Side-chain edits in a minibinder against a YlbF family regulator

The starting design was an 83-residue minibinder that laid two helices against a helical surface of its target, a YlbF family regulator from Flavobacteriales. All structures and binding effects described here were predicted by computation, and none was measured.

Target sequence: MDIDGFRAELETRLLIEKEYIIQELSSIDDDQERLELLGKFNEKYKELIKRLANENGIELNAPYQNKSNPSNSENLSYEQIILGKTMSIYEKLVEELYEEIAMIRKHKH

Starting design: SFMIGFPLLLIALILLRREGLISEKEFEAYFIALGLAQDKIESEDFKEIKLSDNITVKLSEDGRTAYVYKDGKPRIVVSYDDN

Along the binder's first helix, Met3, Ile4, Phe6 and Pro7 met the target between Glu36 and Asn42, while Arg17 and Arg18 formed salt bridges with target Glu91 and Glu95. The second helix presented Phe27, Phe31, Ile32 and Leu36 to the region around target Leu83 and Met87, and its Asp39 paired with target Lys46. In a binder loop, Tyr80 touched target Leu35 and Asp82 paired with target Arg105. Each trial was compared with the best design so far, called the parent.

Trial 1. Changing leucine 36 to asparagine was predicted to impair binding. On the second helix, the leucine had rested against target Glu79, Gln80 and Leu83. The variant could not be placed reliably, so its contacts were unknown, but a polar amide was probably a poor substitute beside Leu83. The starting design remained the parent.

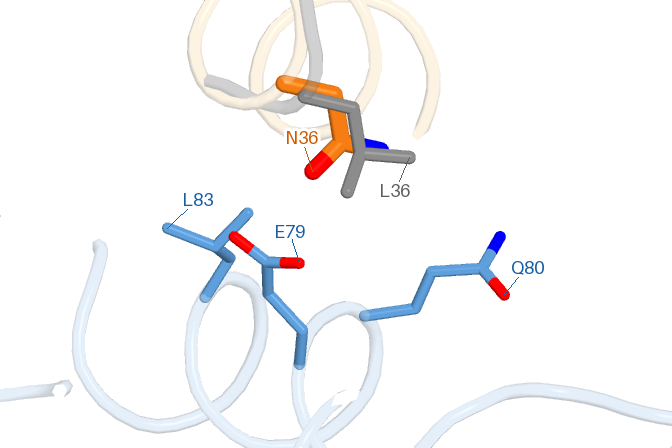
Leucine 36 to asparagine, overlaid on the parent's pose, with the old side chain in gray, the new one in orange and target Glu79, Gln80 and Leu83 in blue. Throughout, dashed lines are the polar contacts of just the one model drawn; some don't hold up in repeat predictions, and the text doesn't count them.

Trial 2. Two edits, glutamate 28 to threonine and glutamine 38 to alanine, gave a design expected to be a weaker binder. In the parent's second helix, Glu28 had touched target Met87, while Gln38 had hydrogen-bonded to target Asn42 and lain against Lys46. Alanine cannot make that side-chain bond, but the variant's placement was uncertain and neither edit was tested alone. Both were dropped.

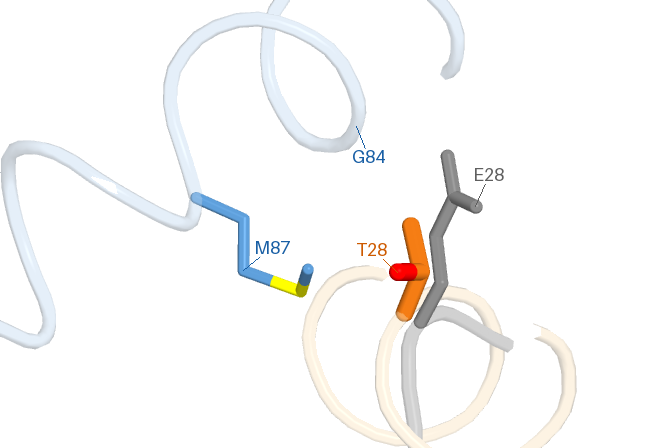
Glutamate 28 to threonine, overlaid on the parent's pose beside target Gly84 and Met87.

Trial 3. Editing phenylalanine 6 to tyrosine left predicted binding about the same. Either ring on the first helix lay against target Asn42, and the added hydroxyl found no hydrogen-bond partner on the target. Binder Leu10 and Phe31 lost contact with target Val94 and Leu83, respectively, at no evident cost. Phenylalanine was retained.

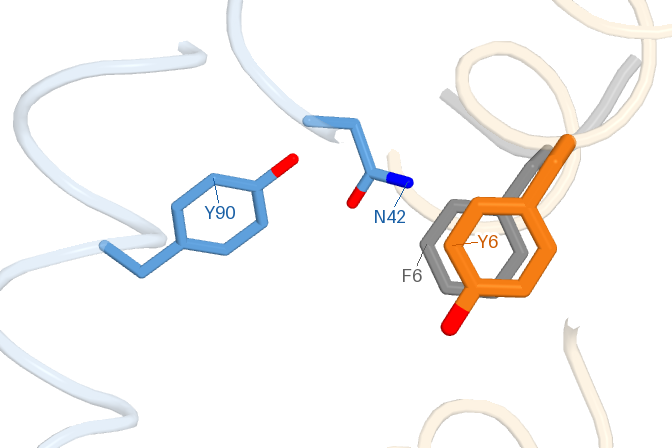
Phenylalanine 6 to tyrosine, with target Asn42 and Tyr90.

Trial 4. Together, phenylalanine 27 to histidine and tyrosine 80 to histidine were predicted to improve binding greatly. On the second helix, Phe27 had simply leaned on target Met87 and Glu91, whereas His27 kept the methionine contact and hydrogen-bonded to the glutamate. In the loop, His80 still touched target Leu35, reached Ile101 and Arg105, and made a hydrogen bond to Asp31 and a backbone one to Arg105. Binder Arg17 lost its salt bridge to Glu91. This trial alone could not apportion the gain, and both edits passed into the new parent.

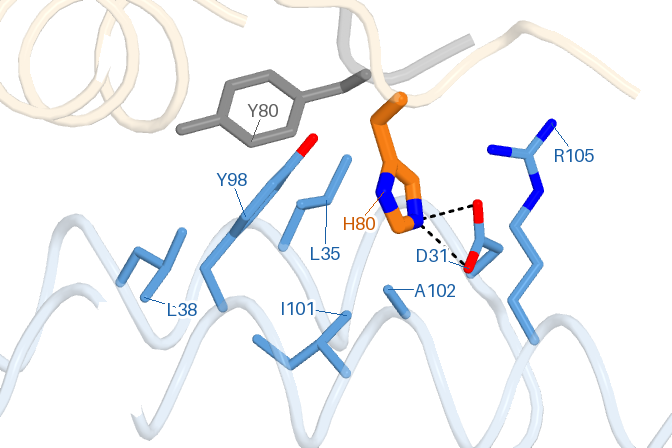
Tyrosine 80 to histidine, among target residues including Asp31, Leu35, Ile101 and Arg105.

Trial 5. Returning histidine 27 to phenylalanine was predicted to impair binding severely. The edit removed the ring nitrogens able to hydrogen-bond with target Glu91, and no dependable arrangement of the complex emerged. Because binder His80 was still present, the result pointed to His27 as the main source of the preceding gain. The histidine stayed.

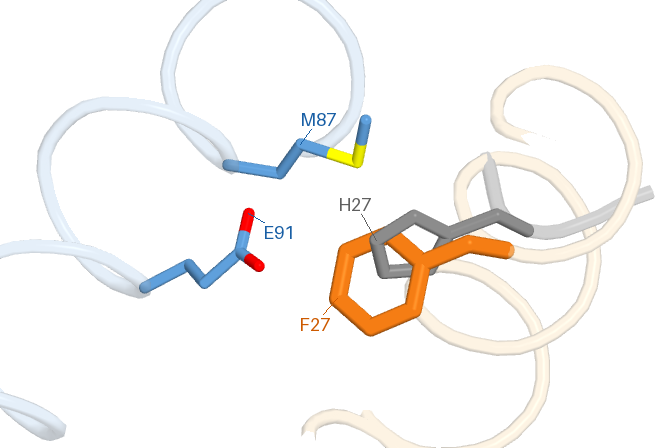
Histidine 27 to phenylalanine, with target Met87 and Glu91.

Trial 6. With the edit of glycine 35 to methionine, the design was expected to be a stronger binder. This second-helix glycine had only grazed target Leu83, but methionine extended to Tyr45, Lys46 and Leu83. Its flexible, nonpolar side chain probably filled vacant space, and it may also have steadied the helix. Binder Gln38 gained a hydrogen bond to target Lys46, while His80 lost its backbone bond to target Arg105. This variant became the parent.

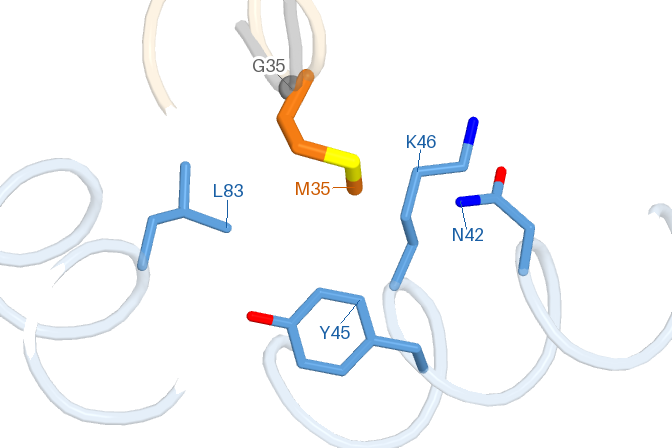
Glycine 35 to methionine, with target Asn42, Tyr45, Lys46 and Leu83.

Trial 7. Combining isoleucine 4 to aspartate with lysine 40 to proline was predicted to impair binding. On the first helix, Ile4 had nestled against target Leu35 and Glu36, and aspartate instead put a negative charge near that glutamate. Binder position 40 made no lasting target contact in either form, but proline could have disturbed the second helix, where Gln38 lost hydrogen bonds to target Glu43 and Lys46. Either edit might have been responsible, and neither was kept.

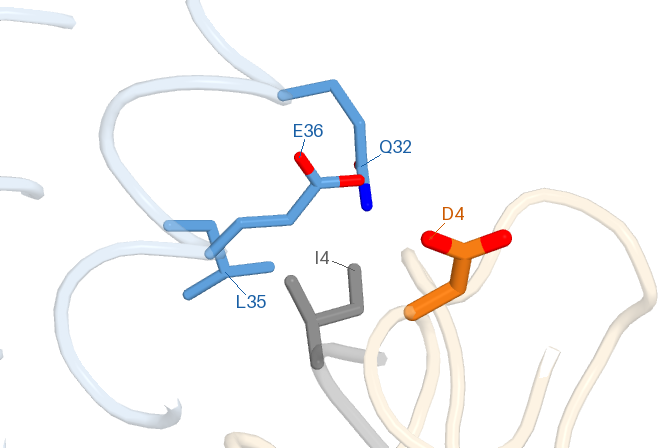
Isoleucine 4 to aspartate, with target Gln32, Leu35 and Glu36.

Trial 8. Changing phenylalanine 31 to isoleucine produced what was expected to be a much weaker binder. From the second helix, the ring had spanned target Tyr45, Leu83, Met87, Tyr90 and Glu91, while isoleucine reached only Met87. Hydrophobic character alone seemed insufficient in this largely nonpolar patch, which apparently needed the breadth of the ring. The parent was unchanged.

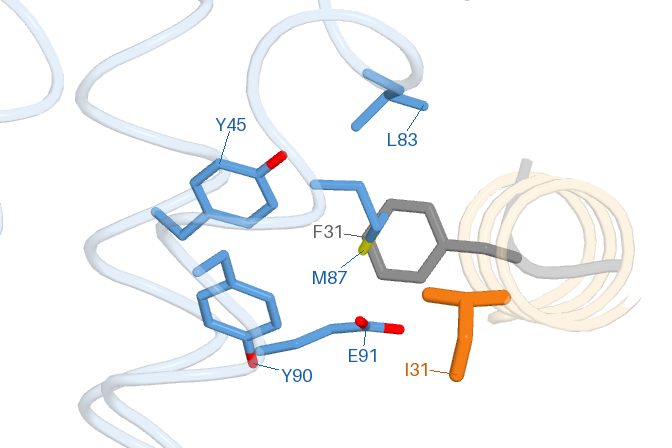
Phenylalanine 31 to isoleucine, with target Tyr45, Leu83, Met87, Tyr90 and Glu91.

Trial 9. The edit of histidine 27 to asparagine made no appreciable difference to predicted binding. Like histidine, asparagine touched target Met87 and hydrogen-bonded to Glu91. Set beside the phenylalanine result, this suggested that a hydrogen-bond donor mattered more here than a ring. His27 was carried forward.

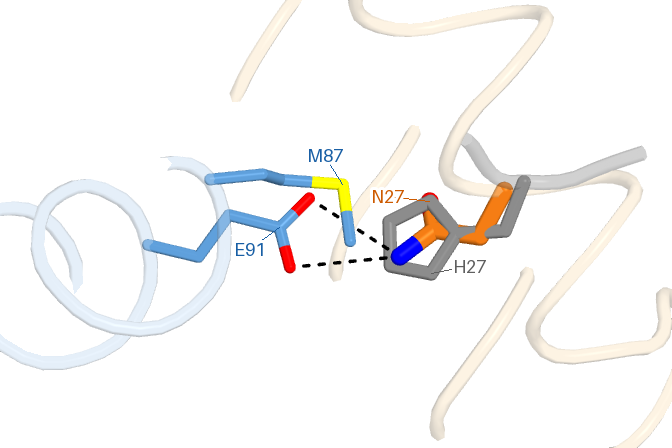
Histidine 27 to asparagine, with target Met87 and Glu91.

Trial 10. After the edit of leucine 21 to isoleucine, binding was expected to match the parent's. Neither side chain at this loop position engaged the target consistently, which fitted a neutral exchange of similar residues. Binder Phe31 lost its contact with target Glu91 without apparent penalty. The edit was not adopted.

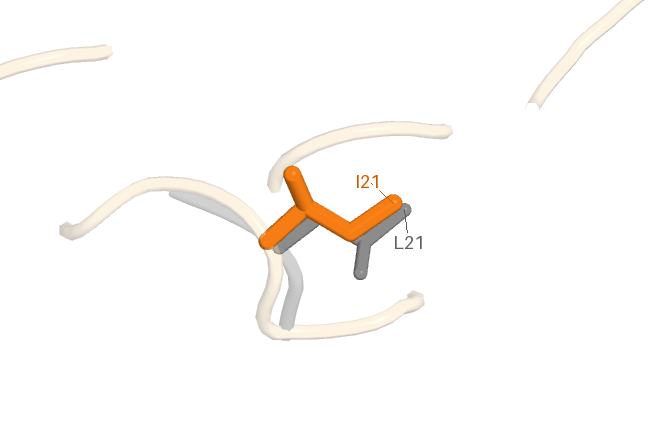
Leucine 21 to isoleucine, with no target residue near enough to be drawn.

Trial 11. Changing leucine 10 to histidine was predicted to leave binding essentially unaltered. Both residues sat against target Tyr90, so this first-helix site appeared to accept a more polar side chain. Binder Pro7 and Met35 gained contacts with target Gly39 and Tyr90, respectively, and Phe6 parted from target Asn42. Leucine was kept.

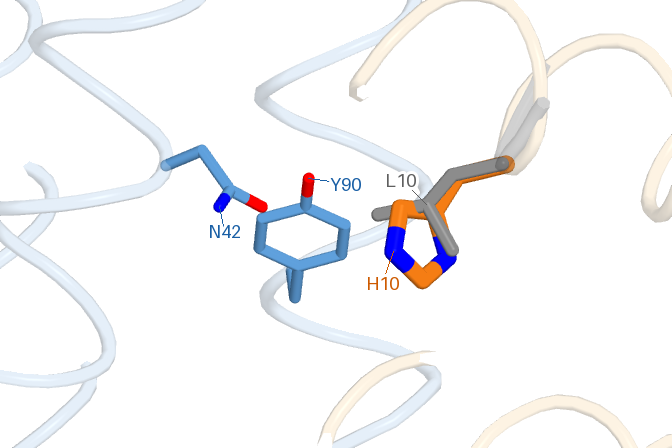
Leucine 10 to histidine, with target Asn42 and Tyr90.

Trial 12. Editing aspartate 81 to proline also had little predicted effect on binding. This loop position gave up a backbone hydrogen bond to target Arg105 and acquired a nonpolar contact with Ala102, changes that may have offset each other. The parent stood.

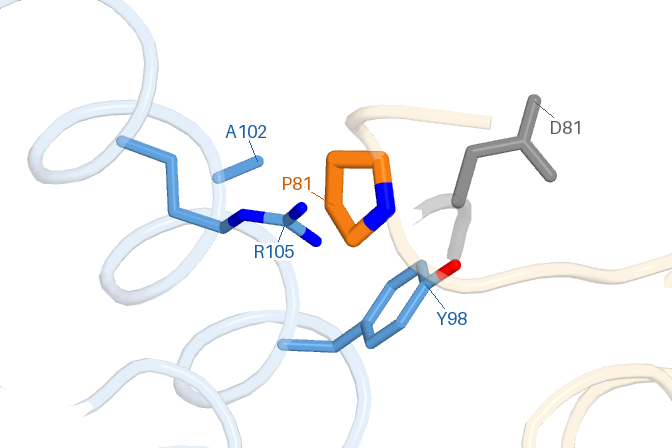
Aspartate 81 to proline, with the parent overlaid on the variant's pose near target Tyr98, Ala102 and Arg105.

Trial 13. Returning histidine 80 to tyrosine was predicted to improve binding. Histidine had hydrogen-bonded to target Asp31 and touched Leu35, Tyr98, Ala102 and Arg105. Tyrosine lay against Asp31, Leu35, Ile101 and Arg105 and hydrogen-bonded to the arginine, a fuller engagement than it had shown in the starting design. The larger ring may have fitted this site better, and the result reinforced the view that His27 had driven the gain in trial 4. The Tyr80 variant became the parent.

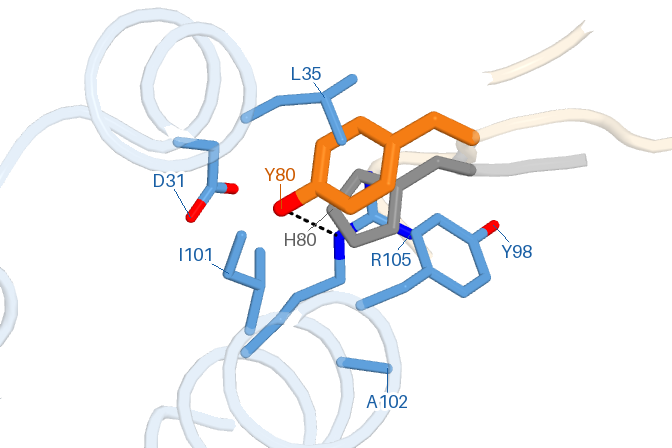
Histidine 80 to tyrosine, among target residues including Asp31, Leu35, Ile101 and Arg105.

Trial 14. A variant carrying isoleucine 11 to valine and phenylalanine 31 to isoleucine was expected to be a far weaker binder. Valine preserved the first helix's contact with target Tyr98. Ile31 touched target Met87 and Glu91 but surrendered Tyr45, Leu83 and Tyr90. Given trial 8, loss of the ring was the likelier cause, and both edits were discarded.

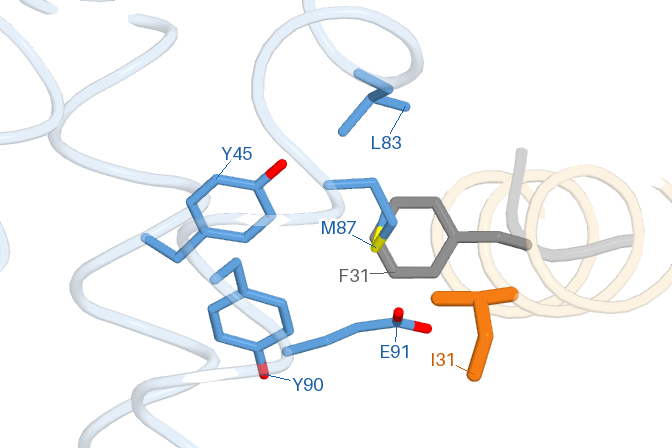
Phenylalanine 31 to isoleucine, beside target Tyr45, Leu83, Met87, Tyr90 and Glu91.

Trial 15. Leucine 36 to asparagine, now made in the current parent, was again predicted to impair binding. This time the complex could be modelled, and asparagine sustained none of the leucine's contacts with target Glu79, Gln80 and Leu83. Nearby, binder Ile32 lost touch with target Gly84. The site seemed to favor nonpolar bulk, and leucine was retained.

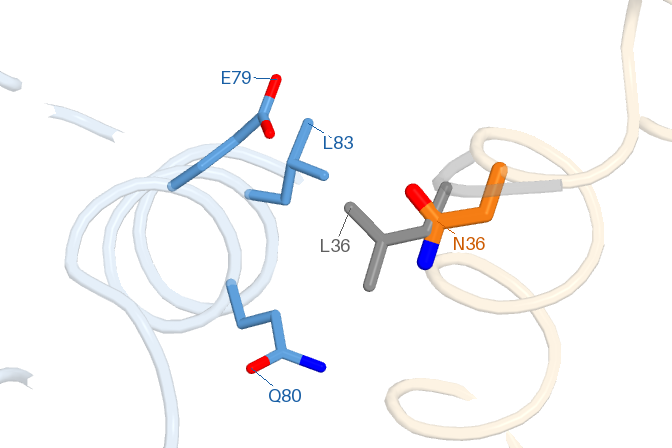
Leucine 36 to asparagine, with target Glu79, Gln80 and Leu83.

Trial 16. Pairing glutamate 28 to arginine with phenylalanine 31 to isoleucine was predicted to impair binding sharply. Where Glu28 had touched target Gly84 and Met87, arginine met Met87 and Ser88 and formed a salt bridge with Glu91. Ile31 contacted target Met87, Tyr90 and Glu91 but missed Tyr45 and Leu83. The binder shifted, and its Met3 and Ile4 lost their respective contacts with target Gly39 and Glu36. The new salt bridge evidently did not make up for the missing ring, although arginine's own effect was not isolated. Neither edit was kept.

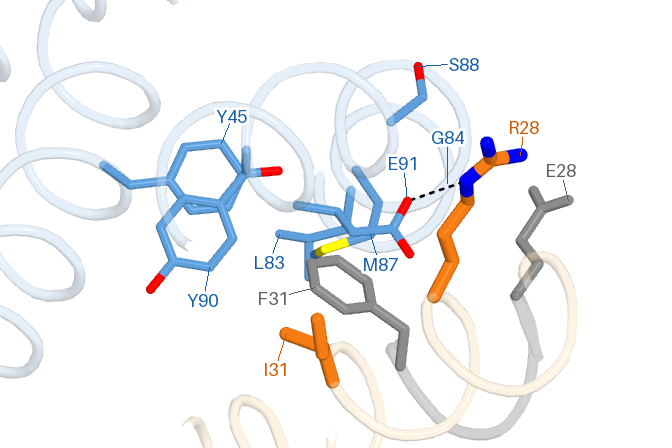
Phenylalanine 31 to isoleucine and glutamate 28 to arginine, among target residues including Tyr45, Leu83, Met87, Ser88, Tyr90 and Glu91.

Trial 17. Changing glutamine 38 to tryptophan gave a design expected to bind about as well as the parent. Glutamine had hydrogen-bonded to target Asn42, Glu43 and Lys46, while tryptophan lay across Glu43 and Lys46 without those bonds. Its broad surface may have compensated for them. Glutamine stayed.

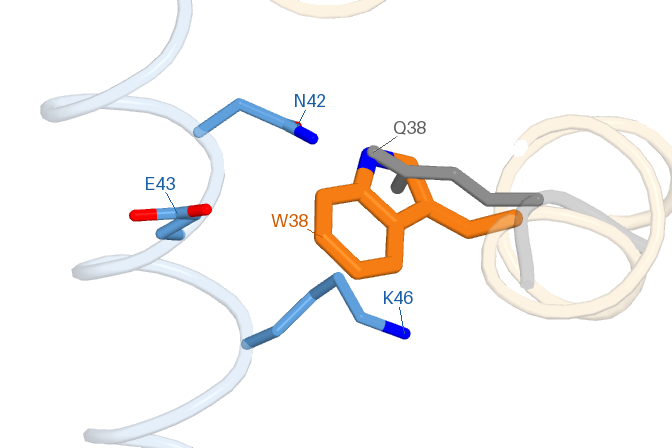
Glutamine 38 to tryptophan, with target Asn42, Glu43 and Lys46.

Trial 18. Phenylalanine 6 to glutamine, together with histidine 27 to phenylalanine, was predicted to impair binding greatly. Gln6 exchanged a simple contact with target Asn42 for hydrogen bonds to Asn42 and Lys46. Phe27 still touched target Met87 but could not hydrogen-bond to Glu91. Binder Arg17 regained its salt bridge to Glu91, and Asp39 lost its own to target Lys46. Trial 5 made position 27 the probable cause, leaving the effect of Gln6 unresolved. Both edits were set aside.

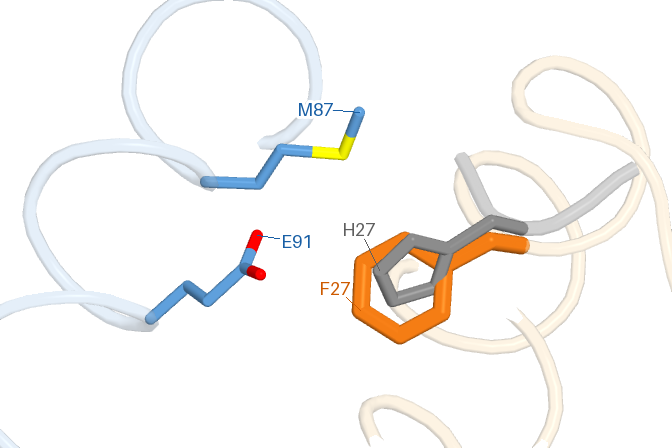
Histidine 27 to phenylalanine, beside target Met87 and Glu91.

The best design overall came from trial 13 and was expected to be a much stronger binder than the starting design, with a confidently modelled interface. It differed from the start by phenylalanine 27 to histidine and glycine 35 to methionine.

Final design: SFMIGFPLLLIALILLRREGLISEKEHEAYFIALMLAQDKIESEDFKEIKLSDNITVKLSEDGRTAYVYKDGKPRIVVSYDDN

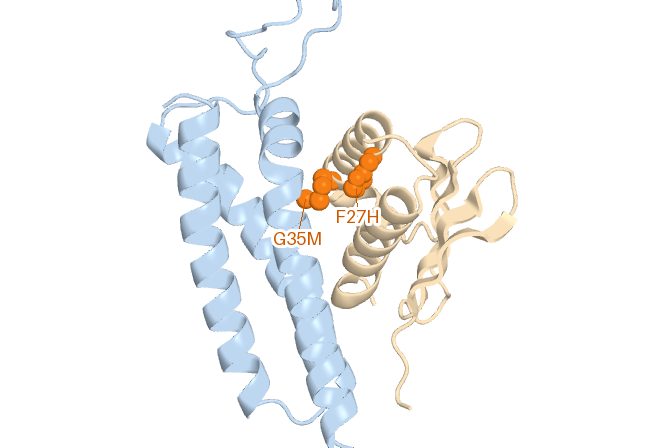
The final complex, with the target in pale blue, the binder in pale orange and the side chains that differ from the start as orange spheres.

For this target, the predictions favored a second helix that covered the patch of target Tyr45, Leu83, Met87 and Tyr90 with nonpolar side chains: a broad ring at binder position 31, methionine rather than glycine at 35 and leucine at 36. At the patch's edge, they favored a hydrogen-bond donor, histidine or asparagine, at binder position 27 facing target Glu91. In the loop, tyrosine was preferred to histidine at position 80, against target Leu35 and Arg105. Binder positions 6, 10, 21, 38 and 81 tolerated the single edits tried. The predictions argued against phenylalanine at 27, isoleucine at 31 and asparagine at 36. Less certainly, because these edits came in pairs, they also discouraged an acid at 4 near target Glu36 combined with proline at 40, and the shortening of both 28 and 38.